A nanobody against the Diacronema lutheri peptidylprolyl isomerase

This site posed a mixed chemical problem. On the target, a peptidylprolyl isomerase from Diacronema lutheri, aromatic and aliphatic side chains lay beside acidic residues and a glycine-rich loop that offered little but backbone. A binder had to cover the greasy surface without stranding the polar groups around it. All structures and outcomes here came from computation, and none was checked by experiment.

Target sequence: MGEDTAAAAPAAEPPGGGVTHEIVRPGNGVTRPRVGSLVTVHYVGTLRSSGKTFDTSRTAGKKPISFRIGEDQVIRGCEIGVLRMSLGERALLTIPSRLGYGDAGGGGGIVPPNADLVFDVELLEIEGRSVAAIGRYEAEVRKWATTKLDAFDADDKFRAKRLREHGTRDGYAAFLDAKVREKLSAVPMHKVGGA

Starting nanobody: QVQLVESGGGLVQPGGSLRLSCVASGFTISGYGMNWFRQAPGKEREFVAGVLKGFSNGYYADSVKGRFTVSRDDAKNTVYLQMNSLKPEDTGVYYCKRESYYNQPPLWGQGTQVTVSS

Residues are numbered sequentially along each chain, not by an antibody scheme. Mutations always refer to the nanobody, and each variant was compared with the template, the best design up to that point.

The first variant combined G58T in CDR2 with Q104A in CDR3, replacing residues that had no steady hold on the target. Predicted binding was improved, and this became the template. Neither new side chain made a lasting contact, but binder F55 reached target V74, and binder N57 and Y59 formed new hydrogen bonds to the target backbone while N57 gave up earlier ones. The effect was probably indirect and could not be assigned to either mutation.

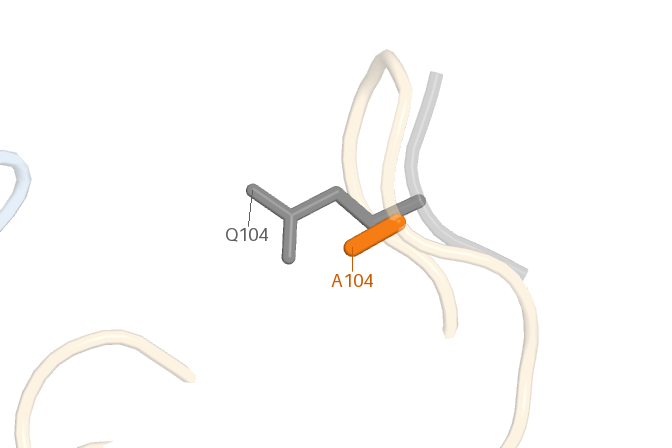
Q104A, with the old binder laid onto the new pose and no target residue near enough to draw; close-ups show old side chains in gray, new ones in orange and target residues in blue. The close-ups each come from a single predicted structure, whose polar contacts are dashed; the text goes by what most predictions agree on, which may be fewer bonds.

L52Q and Y59L both altered CDR2. L52 had rested against target F54, Y101, G106 and V111, while Y59 lay against target G107 and I110 and hydrogen-bonded to the G107 backbone. The modelled interaction got much weaker, and no reliable pose emerged. A polar amide may have suited the nonpolar surroundings of position 52 poorly, and leucine could not replace the tyrosine's hydrogen bond.

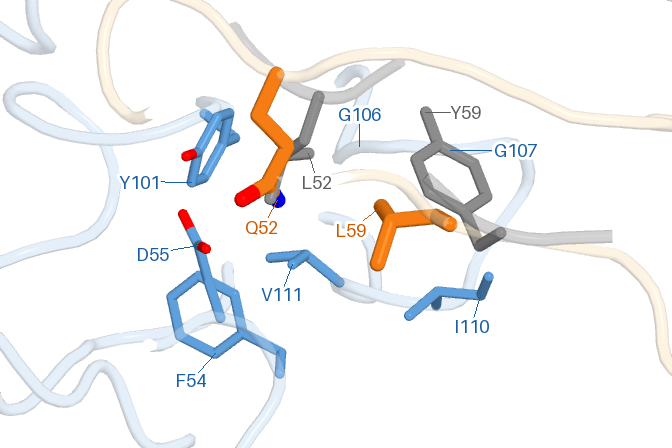
L52Q and Y59L with target F54, Y101, G106, G107, I110 and V111.

G31N in CDR1 was paired with N103M in CDR3, where the old residues only grazed target D72 and T5, respectively. This variant came out far behind in the prediction and could not be placed with confidence. Such faint contacts did not explain the loss.

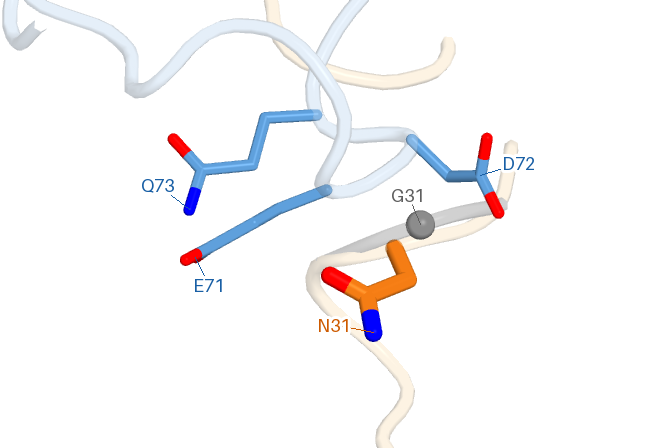
G31N with target E71, D72 and Q73.

Next came G31S and N57S. G31 had brushed target D72, and CDR2 residue N57 had leaned on target D55 while hydrogen-bonding to the backbone of target F54. The modelled interaction got stronger, so both mutations were carried forward. S31 remained peripheral, but S57 hydrogen-bonded to D55, and binder Y59 switched from the backbone of target G107 to that of F54. A small hydroxyl plausibly fitted the aspartate well, although the two mutations were not separated.

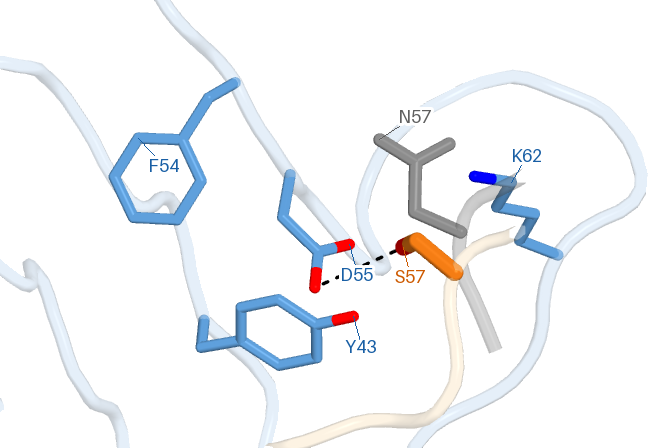
N57S with target Y43, F54, D55 and K62.

S57V and Y102V replaced the serine bonded to target D55 and a CDR3 tyrosine lying against target R76. Predicted binding was sharply reduced. V57 still touched D55 but could not hydrogen-bond to it, V102 had no steady partner, and binder Y59 swung back to target G107. Putting a nonpolar group against a carboxylate was a likely cost.

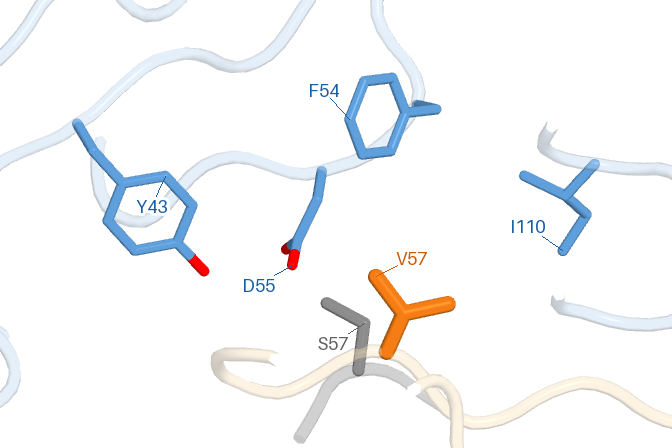
S57V with target Y43, F54, D55 and I110.

K53M in CDR2 came with S100M in CDR3. K53 had formed a salt bridge with target D72, hydrogen bonds with the D72 backbone and target Y101, and a contact with I75; S100 had skimmed target A104. The pair was expected to hurt considerably. M53 lay against target V74 and I75 and M100 against A104, but these nonpolar contacts apparently did not make up for the lysine's polar network.

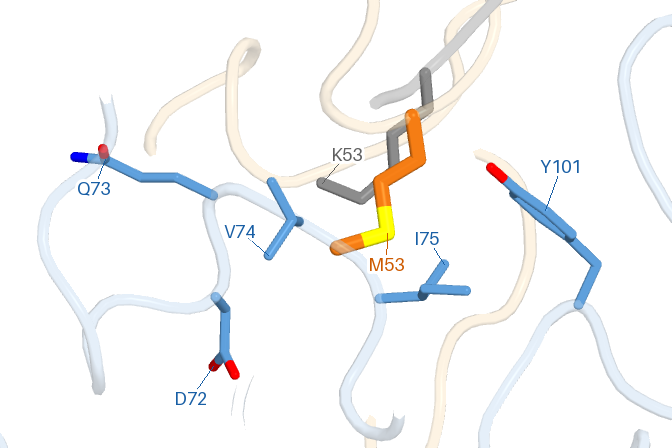
K53M with target D72, Q73, V74, I75 and Y101.

S31W was combined with L52Q. S31 had sat at the edge of target E71 and D72, and L52 against target F54, Y101 and G106. The variant fell far behind in the prediction. The nanobody adopted a different pose, with W31 against target R169, D170, A173, A174 and D177 and Q52 lacking any steady contact. The tryptophan's new contacts therefore reflected a displaced binder rather than an extension of the original interface.

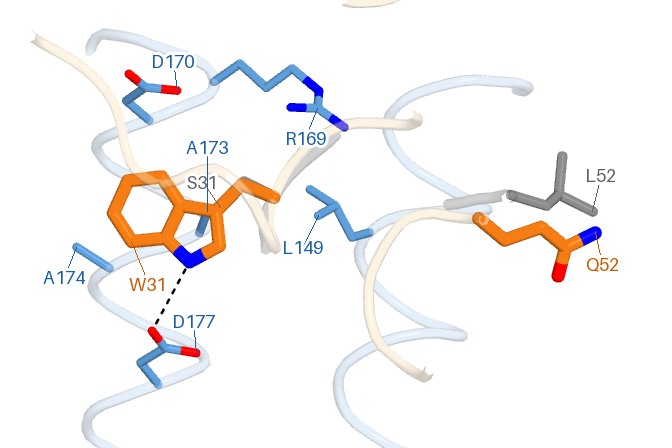
S31W and L52Q, with the old binder laid onto the new pose, near target R169, D170, A173, A174 and D177.

N35Q lengthened a CDR1 residue that lightly touched target G107 and G108, while F55R replaced a CDR2 ring nestled among target Y43, I65, F67, V74, C78 and F119. Predicted binding dropped steeply, leaving no dependable pose. The likelier cause was the arginine, since burying a charge in a hydrophobic pocket is costly.

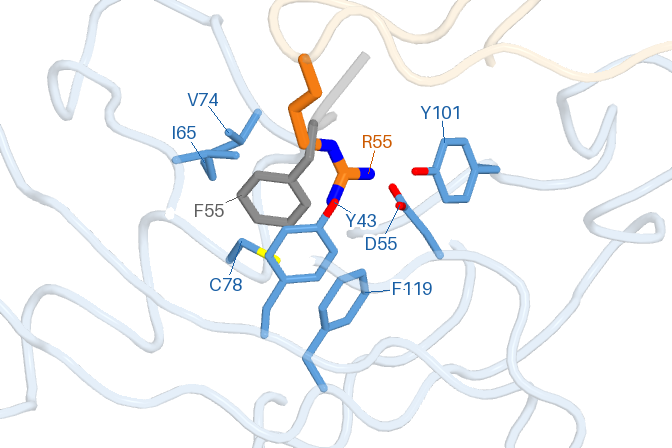
F55R, with the variant laid onto the earlier design's pose, among target Y43, D55, I65, V74, C78, Y101 and F119.

L52F and F55W enlarged both the leucine beside target F54, Y101 and G106 and the phenylalanine in the pocket. The modelled interaction got weaker. F52 kept target F54 and Y101 but traded G106 for D55 and G107, while W55 gained target V41 and lost F67 and F119. Binder Y59 also lost its bond to the target F54 backbone. The extra bulk seemed to fit less well, even though it was hydrophobic.

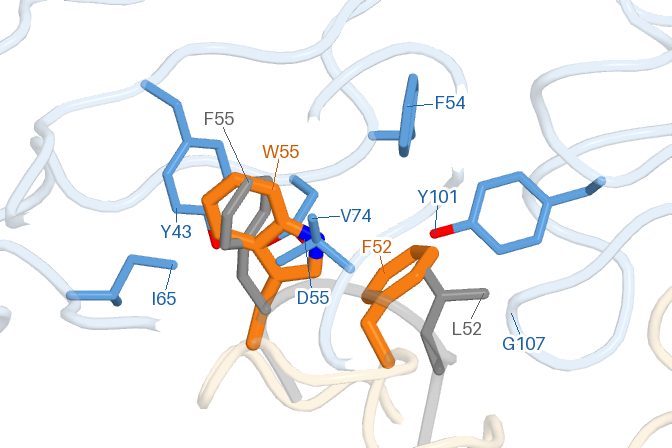
L52F and F55W with target Y43, F54, D55, I65, V74, Y101 and G107.

S31P and L52V changed the serine bordering target E71 and D72 and, again, the leucine against target F54, Y101 and G106. This combination was expected to hurt badly, and its placement was uncertain. Valine may have been too short to reach the leucine's partners, or proline may have distorted CDR1.

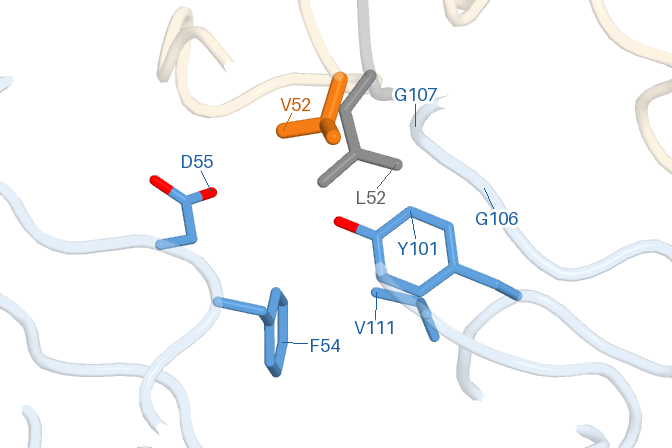
L52V with target F54, D55, Y101, G106, G107 and V111.

S31G restored the original glycine near target E71 and D72. It came with E99D in CDR3, where the glutamate touched target G106 and hydrogen-bonded to the G107 backbone. Predicted binding was essentially unchanged, and the template was kept. G31 still brushed D72, and D99 lost the G106 contact but kept the hydrogen bond, suggesting that a shorter carboxylate could serve this loop too.

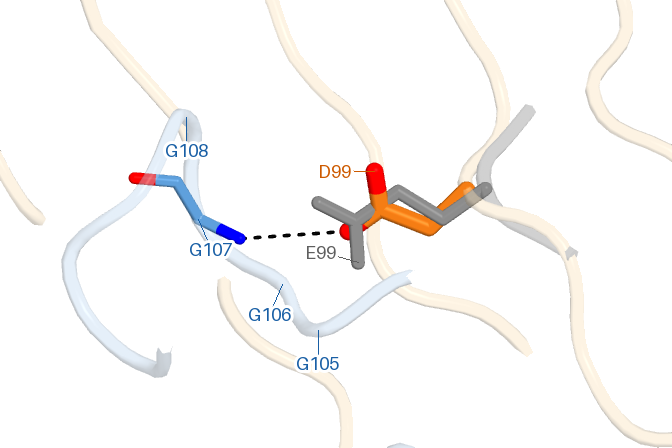
E99D with target G105, G106, G107 and G108.

E99S and Y101W altered two CDR3 residues bonded to the target backbone, E99 at G107 and binder Y101 at R76. The modelled interaction became far weaker, with no trustworthy pose. Serine lacked the reach and charge of either acid, and tryptophan lacked the tyrosine hydroxyl, so either bond might have been lost.

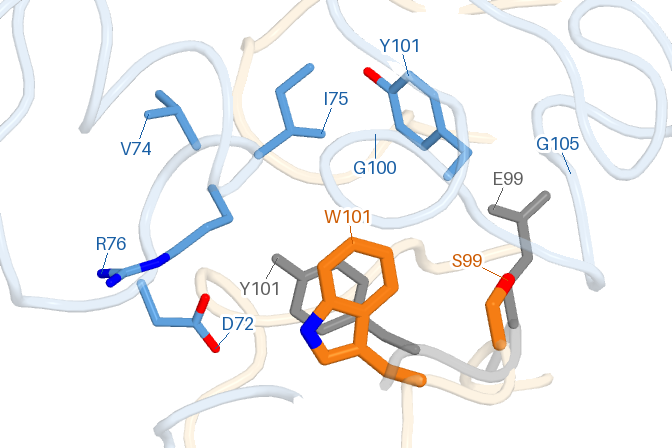
E99S and Y101W with target D72, V74, I75, R76, G100, Y101 and G105.

L52H and Y102D replaced the leucine against target F54, Y101 and G106 and the tyrosine against target R76. The variant came out a long way behind in the prediction, and the model settled on no convincing arrangement. Histidine probably matched the leucine's niche poorly in shape and polarity, and nothing indicated that the aspartate paired usefully with R76.

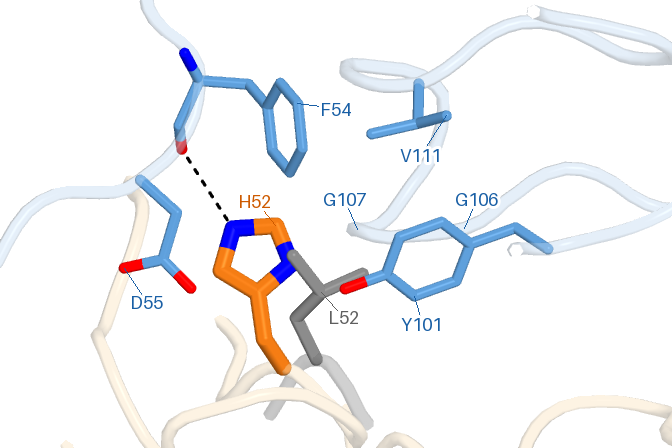
L52H with target F54, D55, Y101, G106, G107 and V111.

S30H and S31T changed neighboring CDR1 serines that just reached target D72 and, for S31, E71. The prediction was about level, so the template stayed. H30 grazed target E71 and Q73, T31 settled against D72, and binder K53 lost its salt bridge to D72. That bridge was therefore either compensated for or only part of what the lysine contributed.

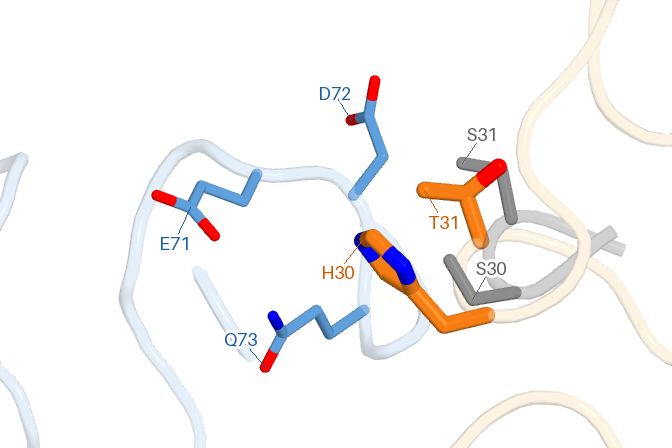
S30H and S31T with target E71, D72 and Q73.

S56G and Y102G removed a CDR2 side chain with no steady contact and the CDR3 ring against target R76. Predicted binding was greatly improved, and the variant became the template. Neither glycine engaged the target steadily, but binder K53 now touched target Q73, and the backbone of binder G54 hydrogen-bonded to it, including backbone to backbone. Added flexibility may have let CDR2 settle closer, though neither mutation was tested alone. Losing the R76 contact was evidently tolerable, so that loss alone was unlikely to explain the earlier Y102V and Y102D results.

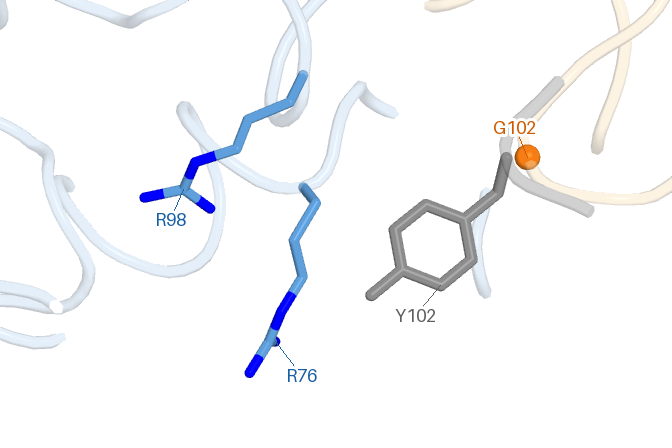
Y102G with target R76 and R98.

S30Y was paired with G54L in CDR2. S30 had lightly touched target D72 and Q73, and G54 had bonded to Q73 through its backbone. Predicted binding was reduced. Y30 lay against Q73, and L54 reached target D55, V74 and F119, but the bonds from position 54 to Q73 disappeared, as did binder K53's contact with Q73 and binder F55's with F119. The leucine appeared to compete with F55 for the pocket while disturbing the loop.

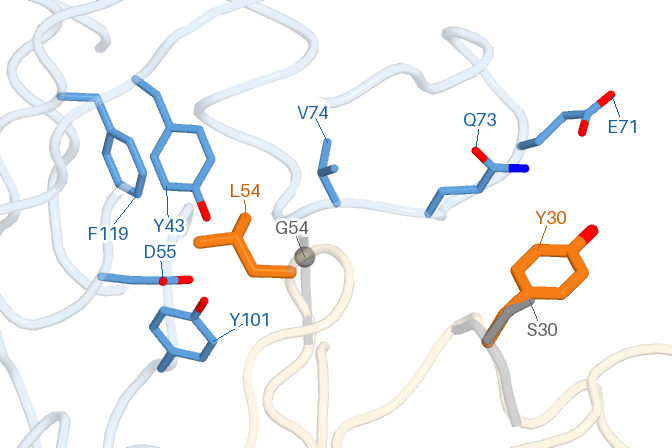
S30Y and G54L with target Y43, D55, E71, Q73, V74, Y101 and F119.

The best design overall was the S56G and Y102G variant, which also carried G31S, N57S, G58T and Q104A. It came out far ahead of the starting nanobody in the prediction, with a confidently modelled interface.

Final nanobody: QVQLVESGGGLVQPGGSLRLSCVASGFTISSYGMNWFRQAPGKEREFVAGVLKGFGSTYYADSVKGRFTVSRDDAKNTVYLQMNSLKPEDTGVYYCKRESYGNAPPLWGQGTQVTVSS

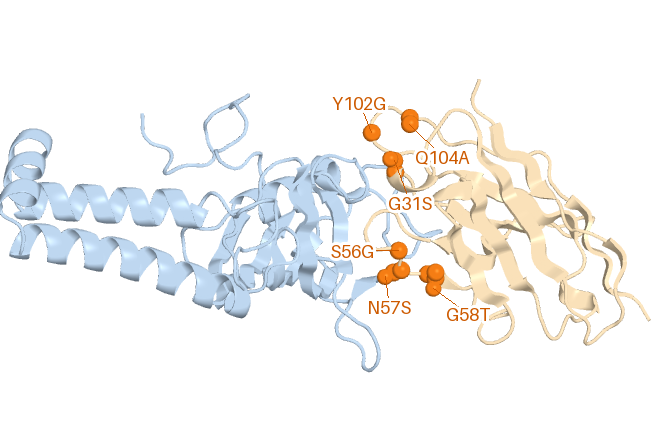
The whole final complex, with the target pale blue, the binder pale orange and side chains that differ from the start as orange spheres.

The predictions favored an interface carried mainly by CDR2: phenylalanine at 55 in the pocket of target Y43, I65, F67, V74 and F119, and leucine at 52 against target F54, Y101 and G106. Around these they favored lysine at 53 by target D72 and Q73, glycine at 54 bonding to Q73, a small hydroxyl at 57 for target D55 and Y43, and tyrosine at 59 for the target F54 backbone. CDR3 did best with an acid at 99 facing the glycine-rich loop, which framework F47 also touched, and tyrosine at 101 by target I75 and R76. Glycines at 56 and 102 were favored as a pair, while positions 30 and 31 tolerated modest changes.

Because mutations came in pairs, each preference remained an inference. The predictions argued against charge or extra bulk in the pocket, any of the tested replacements for L52, and trading hydrogen bonds at the rim for more hydrophobic contact.